The target is the preprotein translocase subunit SecA from Bacteroidota, possibly one domain of it.

Target sequence: MLENSCYCCSGKAFEICCQPFLRGNRTPLIPEELMRSRYTAYVLANVDYLLETTLPSKRELYSRREIERWAKNSHWQKLEIIETEENIVMFKAYYRDKKLRPFVHYERSVFEQQEGKWYYADGTIIE

Starting binder: QYPDEDDERLERIIRRLLRELQRLLRELRRTKNPAERMRLLREAGALMAEIQFYLEMLPDPDDHLEFLVGRAERRVKRAARSQ

Co-folded model of the target and the binder:
């Protein structure tokens, strides 16, 4: 049984998929890798990683407390990559809230490189 | 007195208003005329006030909704500073 499959639903084991990114042992080379690692950070409520991988000039838009509450109180079920193109990733994150109501977070995310590293820059909620 | 359906309706209303605000902020980024920027900022402020009004009516708002509203408020404040 492969119970160590990565939370990001890539089909790879966690220790060769998102874990190296979360531990800082590897840096994501493309936006999809960063997006998958950020989803896994939500599953694990790793708020530091989410802020560190957000474009520095955009970090003021986010509250550590609000991120933590959403991450911890959600039952994350599945990540589905819809489309990737250059610096854009469109994805659906399936979760249930604290009342077990089902939700789909559908987002078009924009990523930017600064000094050779990819950052999350902006997100538009689709639908 | 038992507001579950009313709460879900309020949440849907807030999410719709947030989508409207998202469109408004995109338009603001593309707008250079100062008078038109001020009009858009006033409209965004009014929309945020409406969102906050509905949010205050919810006794236990969804955490995702609170995240979205908080981020929207900070986006509006940031846009106002770059006036």
């Amino acid at each position: 049984m492969l119970e160590n499959s990565c939370y990001c639903c890539s089909g790879k084991a966690f220790e060769i998929c998102c874990q190296p990114f979360l531990r800082g042992n590897r840096t994501p080379l493309i936006p999809e890798e960063l997006m998958r690692s950020r989803y896994t950070a939500y599953v694990l409520a790793n708020v530091d990683y989410l802020l560190e991988t957000t474009l520095p000039s955009k970090r003021e838009l986010y509250s550590r407390r609000e991120i933590e509450r959403w991450a911890k109180n959600s039952h994350w079920q599945k990540l589905e990559i819809i489309e990737t193109e250059e610096n854009i990733v469109m994805f659906k994150a399936y979760y249930r809230d604290k009342k077990l109501r089902p939700f789909v977070h559908y987002e078009r995310s924009v990523f930017e490189q600064q000094e050779g590293k990819w950052y999350y820059a902006d997100g538009t909620i689709i639908e | 007195q038992y507001p579950d359906e009313d709460d879900e309706r309020l949440e849907r209303i807030i999410r719709r208003l947030l989508r409207e605000l998202q469109r408004l902020l995109r338009e603001l980024r593309r707008t250079k005329n100062p008078a038109e920027r001020m009009r858009l900022l006033r409209e965004a402020g009014a929309l945020m006030a409406e969102i906050q009004f509905y949010l205050e009516m919810l006794p236990d708002p969804d955490d995702h909704l609170e995240f979205l509203v908080g981020r929207a408020e900070r986006r509006v404040k940031r846009a106002a500073r770059s006036q």

Every structure here is computed, and so is every outcome: no change in binding has been measured.

## Positions 15 and 64

Relative to the starting design, tyrosine in place of Arg15 and glycine in place of His64 are predicted to strengthen the association with the target by a large margin. This mutant becomes the best design so far. On helix 3, His64 packs against the target's Trp70, Tyr95 and His105 and hydrogen-bonds to the latter two; Gly64 gives up nearly all of that. Tyr15, on helix 1, makes only marginal contacts, as Arg15 does. Nearby, the binder's Asp62 gains a hydrogen bond to target Tyr95 and packs on it. Perhaps the smaller residue at 64 leaves room for this, though the two changes are not separated.

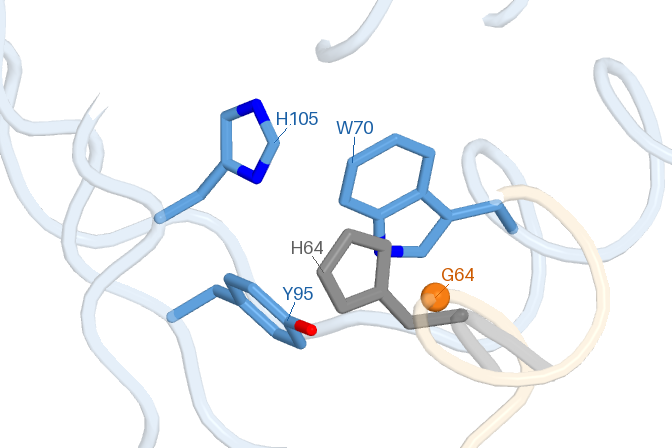
Glycine in place of the binder's His64, near target Trp70, Tyr95 and His105, with the old side chain gray, the new one orange and the target's residues blue. Here and below, any dashes link polar atoms that lie close in one sampled model; the description keeps to bonds found in a majority of the models.

## Positions 3 and 71

Swap in valine for Pro3 and lysine for Arg71, and the binder ends up a weaker binder, by prediction. The best design so far stays as it is. Residue 3 touches nothing on the target in either form. On helix 3, Arg71 hydrogen-bonds to target Tyr62 and Tyr120 and to the backbone of Gly123. Lys71 loses Tyr120 but gains a salt bridge with Asp122, while the binder's Arg75 loses its own contacts with Asp122 and Gly123. Lysine may simply offer fewer hydrogen-bonding groups than this polar patch can use.

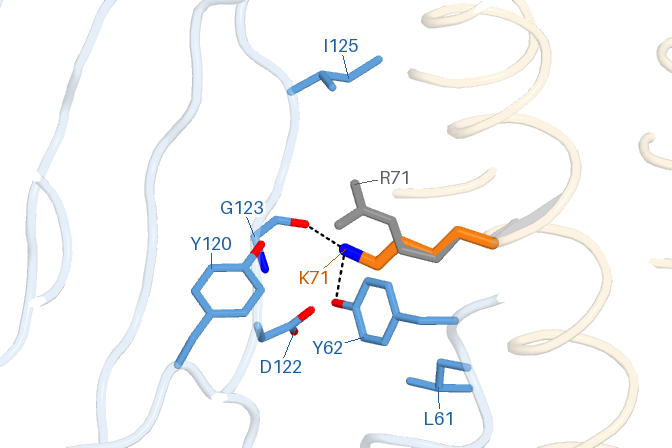
Lysine in place of the binder's Arg71, with target Leu61, Tyr62, Tyr120, Asp122, Gly123 and Ile125.

## Positions 63 and 74

The mutant bearing glutamate in place of Asp63 and lysine in place of Arg74 is predicted to underperform the best design so far by a wide margin, and is not carried forward. Both residues sit on helix 3. Asp63 packs among target Arg69, Trp70 and Asn73, with salt bridges to Arg69 and Lys98 and a hydrogen bond to Asn73. Arg74 pairs with target Glu66, packs on Leu61 and Tyr62, and hydrogen-bonds to the backbone of Leu61. The mutant docks differently, and both sets of contacts vanish. Both changes keep the charge, so charge alone does not seem to be enough.

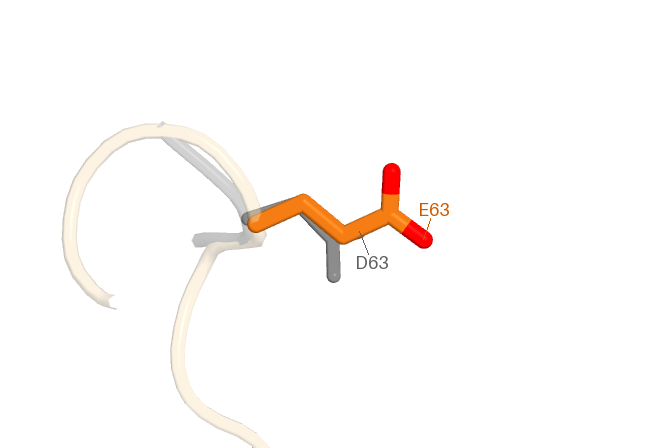
Glutamate in place of the binder's Asp63, with the old binder laid onto the new pose; no target residue is close enough to be drawn.

## Positions 14 and 68

The mutant bearing threonine in place of Ile14 and glutamine in place of Leu68 is predicted to stick to the target better than the best design so far, and it takes over that place. Residue 14, on helix 1, has no steady contact with the target before or after. On helix 3, Gln68 packs against target Ile125, just as Leu68 does. The contacts therefore do not explain the gain, nor do they show which change matters.

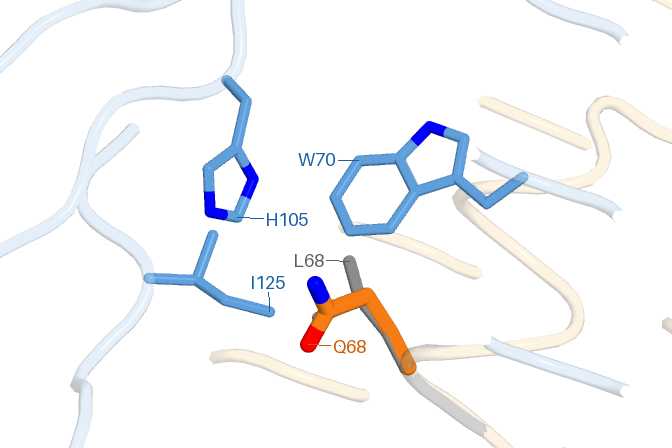
Glutamine in place of the binder's Leu68, with target Trp70, His105 and Ile125.

## Positions 35 and 62

Relative to the best design so far, glycine in place of Ala35 and glutamate in place of Asp62 are predicted to strengthen the association with the target, and this mutant is carried forward. Residue 35, on helix 2, stays clear of the target. In the loop before helix 3, Asp62 hydrogen-bonds to target Tyr95 and packs on Tyr95 and Phe103, with a like charge close by in Asp97. Glu62 keeps all those favorable contacts and also packs against Asp97. Its extra length may help it reach across this patch, but the share owed to Gly35 is unknown.

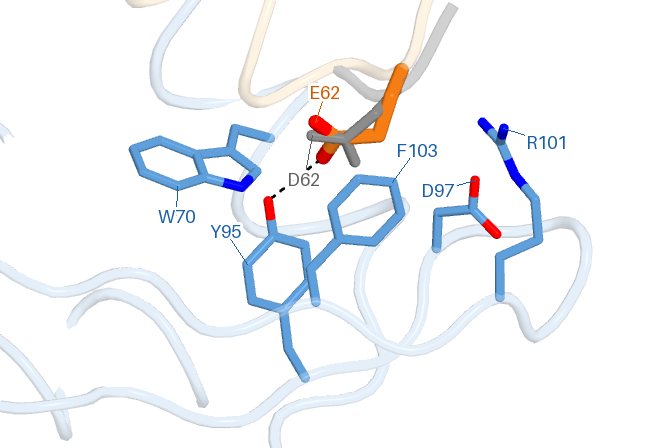
Glutamate in place of the binder's Asp62, with target Trp70, Tyr95, Asp97, Arg101 and Phe103.

## Positions 60 and 63

Swap in tyrosine for Asp60 and glycine for Asp63, and the binder ends up a weaker binder, according to the model. The previous best is kept. Asp60, in the loop, forms a salt bridge with target Lys98; Tyr60 finds no steady partner. Asp63 holds Arg69 by charge, hydrogen-bonds to Asn73 and packs on both and on Trp70, whereas Gly63 only grazes Trp70. Losing two acids that face basic target residues is a plausible reason for the decline.

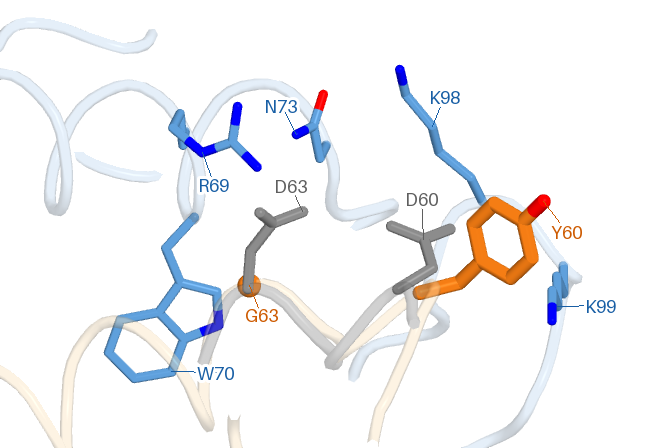
Tyrosine in place of the binder's Asp60 and glycine in place of Asp63, with target Arg69, Trp70, Asn73, Lys98 and Lys99.

## Positions 47 and 52

The mutant bearing valine in place of Leu47 and arginine in place of Gln52 is predicted to underperform the best design so far by a wide margin, and is set aside. Both positions lie on helix 2, and neither residue touches the target before or after. No other contact changes appreciably, so the interface gives no explanation. An effect within the binder itself is possible, but nothing here demonstrates it.

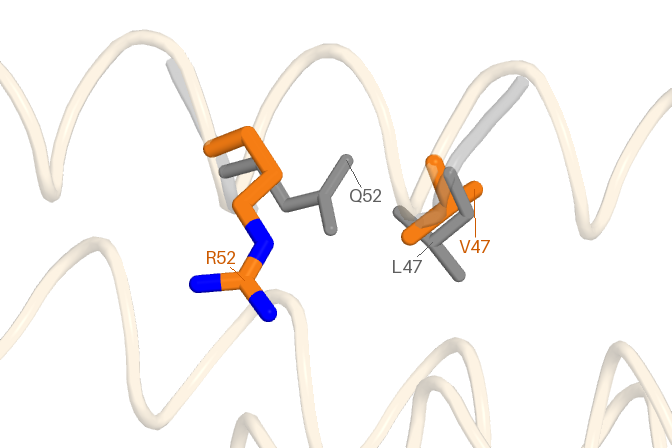
Valine in place of the binder's Leu47 and arginine in place of Gln52; no target residue is close enough to be drawn.

## Positions 62 and 68

The mutant bearing lysine in place of Glu62 and isoleucine in place of Gln68 is predicted to stick to the target far worse than the best design so far, which remains in place. Glu62's hydrogen bond to target Tyr95 and its packing on Tyr95, Asp97 and Phe103 disappear, as does Gln68's packing on Ile125. The whole binder settles in a different pose. Simple pairing does not account for this: lysine's charge should suit Asp97, and isoleucine should suit Ile125. Which change displaces the binder is unclear.

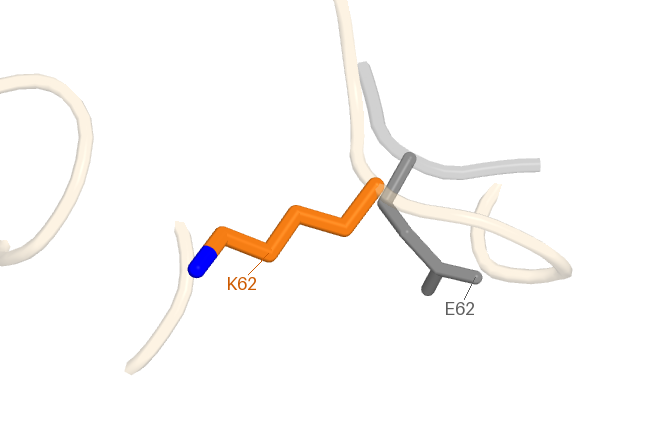
Lysine in place of the binder's Glu62, with the old binder laid onto the new pose; no target residue is close enough to be drawn.

## Positions 19 and 22

Relative to the best design so far, lysine in place of Arg19 and tyrosine in place of Gln22 are predicted to weaken the association with the target. The mutant is not kept. On helix 1, Arg19 packs on target Glu127 and forms a salt bridge with it; Lys19 packs on Glu127 and Ile125 without the salt bridge. Gln22 packs on Thr124 and Ile125 and hydrogen-bonds to the backbone of Ile125; Tyr22 keeps only the packing. The lost polar contacts may outweigh a new salt bridge between the binder's Arg29 and target Asp122.

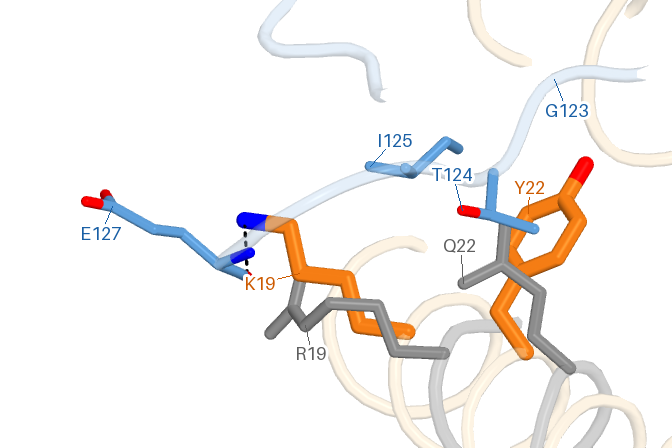
Lysine in place of the binder's Arg19 and tyrosine in place of Gln22, with target Gly123, Thr124, Ile125 and Glu127.

## Positions 27 and 75

Swap in arginine for Glu27 and methionine for Arg75, and the binder ends up binding about as well as the best design so far, by prediction. With no gain, the earlier design is retained. Residue 27, on helix 1, has no steady target contact in either form. On helix 3, Arg75 packs on target Leu61, forms a salt bridge with Asp122 and hydrogen-bonds to the backbone of Gly123. Met75 keeps only the packing. The binder's Arg29 and Arg71 both pick up salt bridges with Asp122, which may compensate for the missing charge.

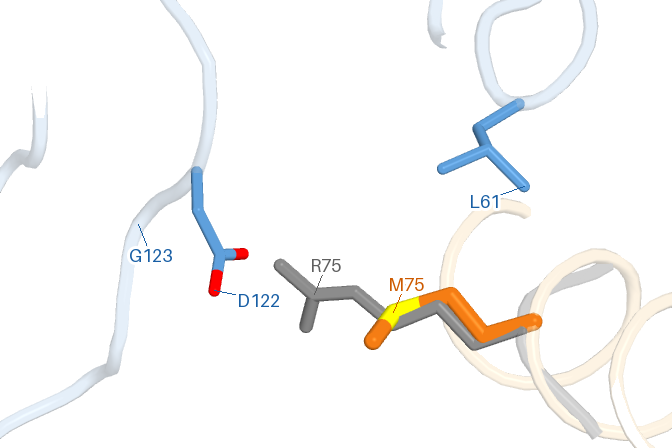
Methionine in place of the binder's Arg75, with target Leu61, Asp122 and Gly123.

## Positions 62 and 74

The mutant bearing phenylalanine in place of Glu62 and methionine in place of Arg74 is predicted to underperform the best design so far by a wide margin, and goes no further. Its placement on the target is too uncertain for its new contacts to be read. What is at stake is clear: Glu62's hydrogen bond to target Tyr95, and Arg74's salt bridge with Glu66 and hydrogen bond to the backbone of Leu61. Neither new side chain can replace such polar contacts, which may contribute to the result.

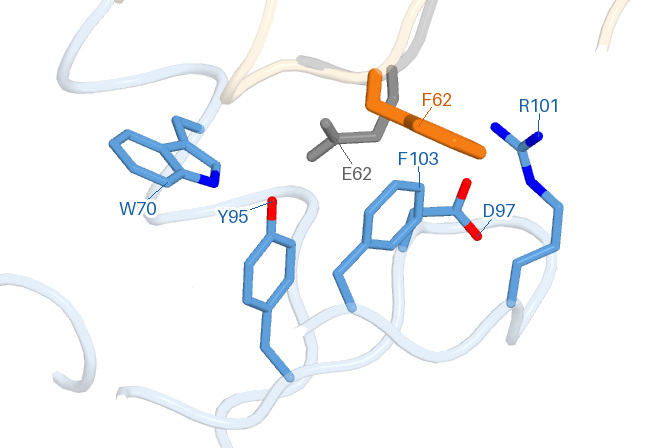
Phenylalanine in place of the binder's Glu62, laid onto the earlier pose, with target Trp70, Tyr95, Asp97, Arg101 and Phe103.

## Positions 63 and 68

The mutant bearing glutamate in place of Asp63 and asparagine in place of Gln68 is predicted to stick to the target far worse than the best design so far, which stands. The binder adopts another pose. Asp63's contacts with target Arg69, Trp70 and Asn73 are gone, and so is Gln68's packing on Ile125. Glutamate keeps the acid but is longer, so size may matter at 63. It meets the same fate here as it does beside Lys74, yet neither pairing isolates it.

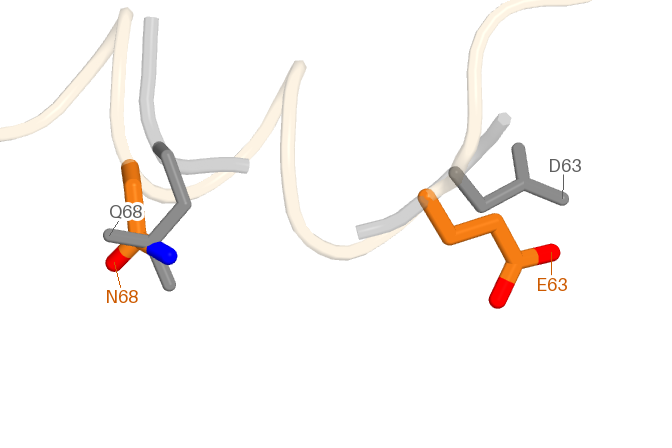
Glutamate in place of the binder's Asp63 and asparagine in place of Gln68, with the old binder laid onto the new pose; no target residue is close enough to be drawn.

## Positions 67 and 78

Relative to the best design so far, leucine in place of Phe67 and threonine in place of Arg78 are predicted to weaken the association with the target greatly. The mutant is dropped. On helix 3, Phe67 packs among target Tyr62, Glu66, Ile67 and Trp70. Arg78 pairs with Glu60, packs on Lys58 and Leu61, and hydrogen-bonds to the backbone of Ser57. Once the pose shifts, neither replacement holds a steady contact. The loss of an aromatic ring and of a positive charge is a likely reason, in unknown proportion.

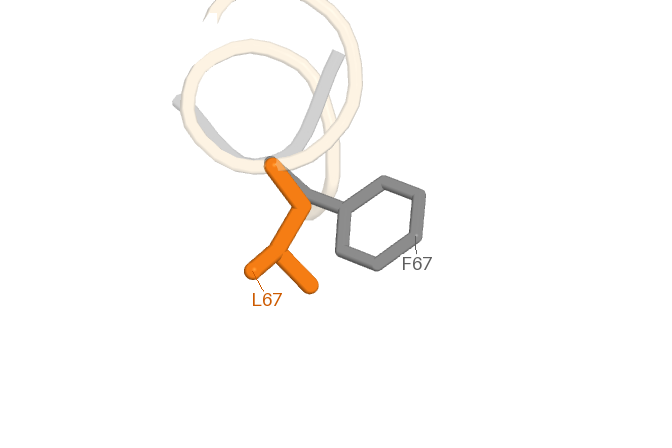
Leucine in place of the binder's Phe67, with the old binder laid onto the new pose; no target residue is close enough to be drawn.

## Positions 64 and 68

Swap in leucine for Gly64 and phenylalanine for Gln68, and the binder ends up a far weaker binder, by prediction. The best design so far is unchanged. Gly64 lies close to target Trp70 and Tyr95 without engaging them firmly, and Gln68 packs on Ile125. In the mutant, the binder docks differently and both positions lose the target. Added bulk on this face of helix 3 may be hard to accommodate, although the pair does not show where the trouble lies.

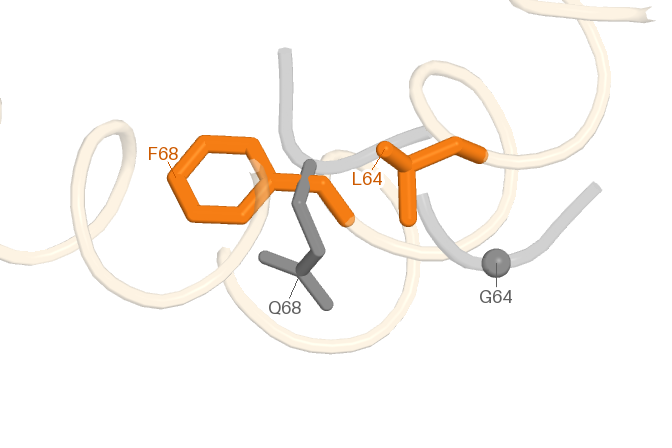
Leucine in place of the binder's Gly64 and phenylalanine in place of Gln68, with the old binder laid onto the new pose; no target residue is close enough to be drawn.

## Positions 68 and 74

The mutant bearing phenylalanine in place of Gln68 and leucine in place of Arg74 is predicted to underperform the best design so far by a wide margin, and is not adopted. Phe68 now packs on target Trp70 and His105 as well as Ile125. Leu74 still packs on Leu61 but loses Tyr62, the salt bridge with Glu66 and the hydrogen bond to the backbone of Leu61. The added aromatic packing apparently does not make up for the lost polar contacts.

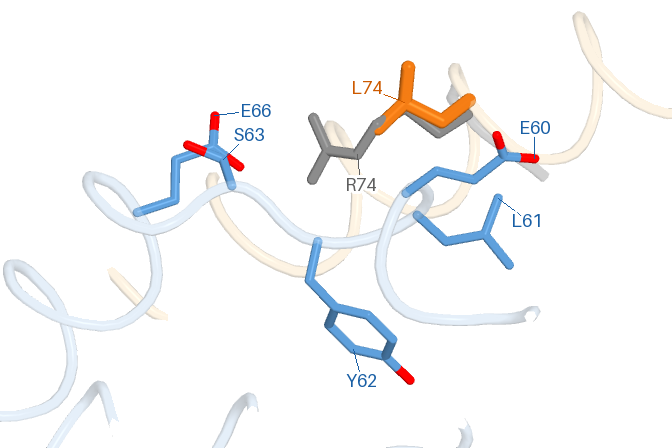
Leucine in place of the binder's Arg74, with target Glu60, Leu61, Tyr62, Ser63 and Glu66.

## Positions 60 and 62

The mutant bearing arginine in place of Asp60 and proline in place of Glu62 is predicted to stick to the target far worse than the best design so far, which is kept. The pose changes, removing Asp60's salt bridge with target Lys98 and Glu62's contacts with Tyr95, Asp97 and Phe103. Arginine would put a like charge near Lys98, and proline cannot supply glutamate's side-chain hydrogen bond. Either could contribute.

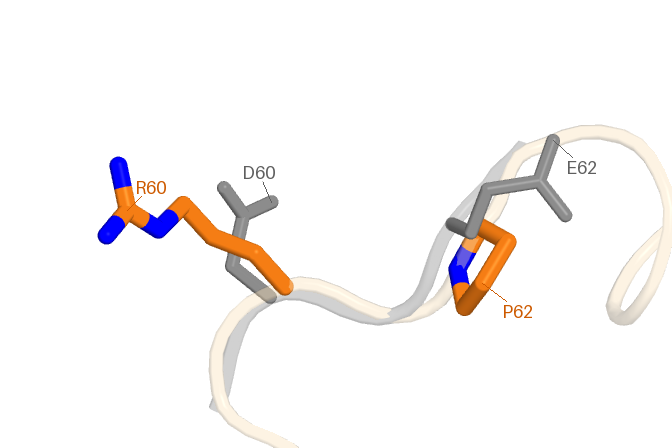
Arginine in place of the binder's Asp60 and proline in place of Glu62, with the old binder laid onto the new pose; no target residue is close enough to be drawn.

## Positions 70 and 74

Relative to the best design so far, asparagine in place of Gly70 and tyrosine in place of Arg74 are predicted to weaken the association with the target greatly. The mutant is not carried forward. No trustworthy placement emerges, so its contacts cannot be described. Gly70 sits near target Glu66 on helix 3, and Arg74 forms a salt bridge with that same residue. Tyrosine has no positive charge to offer Glu66, which may be part of the problem.

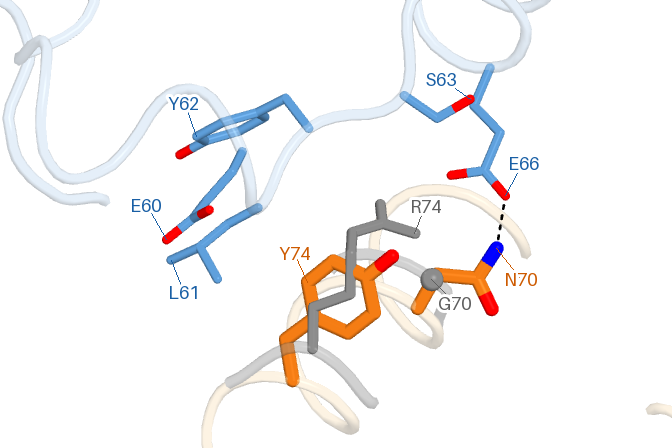
Asparagine in place of the binder's Gly70 and tyrosine in place of Arg74, with target Glu60, Leu61, Tyr62, Ser63 and Glu66.

## Positions 11 and 63

Swap in arginine for Glu11 and asparagine for Asp63, and the binder ends up a far weaker binder, by prediction. The best design so far is left as it is. On helix 1, Glu11 forms a salt bridge with target Arg101, where an arginine would meet like charge. Asn63 lacks the negative charge that Asp63 offers Arg69. The binder moves to a different pose and both contacts are lost, consistent with a charge mismatch.

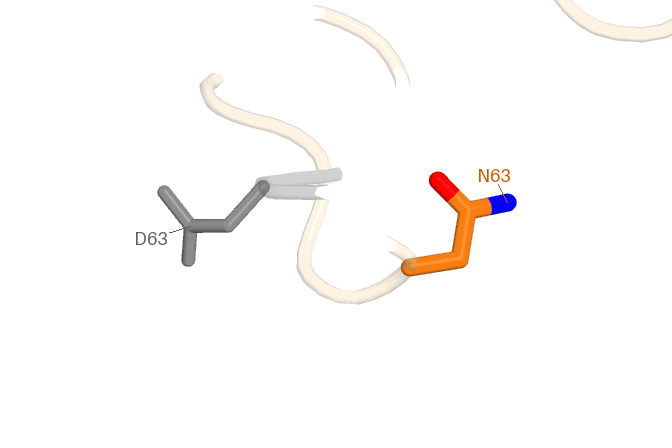
Asparagine in place of the binder's Asp63, with the old binder laid onto the new pose; no target residue is close enough to be drawn.

## The overall best

The best design overall is the mutant that brings in Gly35 and Glu62, on top of Tyr15, Gly64, Thr14 and Gln68. It is predicted to bind far better than the starting design, in a confidently predicted pose.

Final binder: QYPDEDDERLERITYRLLRELQRLLRELRRTKNPGERMRLLREAGALMAEIQFYLEMLPDPEDGLEFQVGRAERRVKRAARSQ

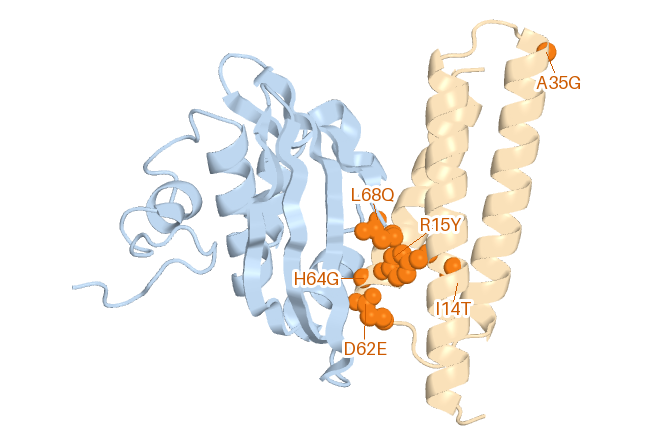
The whole complex, with the target pale blue, the binder pale orange and the side chains that differ from the start shown as orange spheres.

## What this target wants from a binder

The predictions favor a binder whose helix 3 and the loop before it carry most of the interface, with helix 1 in support. Nearly all the evidence comes from paired changes, so these lessons are tendencies.

Acids suit the basic patch. Aspartate at 63 serves target Arg69 and Asn73, and glutamate, glycine and asparagine there all appear in weaker mutants. An acid at 60 suits Lys98, and one at 11 suits Arg101. At 62, glutamate looks best beside Tyr95 and Phe103; lysine, phenylalanine and proline all appear in much weaker mutants.

Arginines suit the acidic side. Arg74 answers Glu66, and lysine, methionine, leucine and tyrosine all accompany large predicted losses there. Arg78 answers Glu60, and Arg71 serves Tyr62, Tyr120 and Gly123. Arg75 seems more replaceable, since methionine is tolerated when other arginines can reach Asp122.

Phe67 supplies the aromatic packing against Trp70 and Tyr62. On helix 1, Arg19 and Gln22 suit Glu127 and the Ile125 backbone. Glycine at 64 and glutamine at 68 belong to the favored design, but their separate value is unproven.

It seems best to avoid reversing charges at 11 or 60, trading Arg74 for a greasy side chain, or assuming that residues far from the target, such as Leu47 and Gln52, can be changed freely.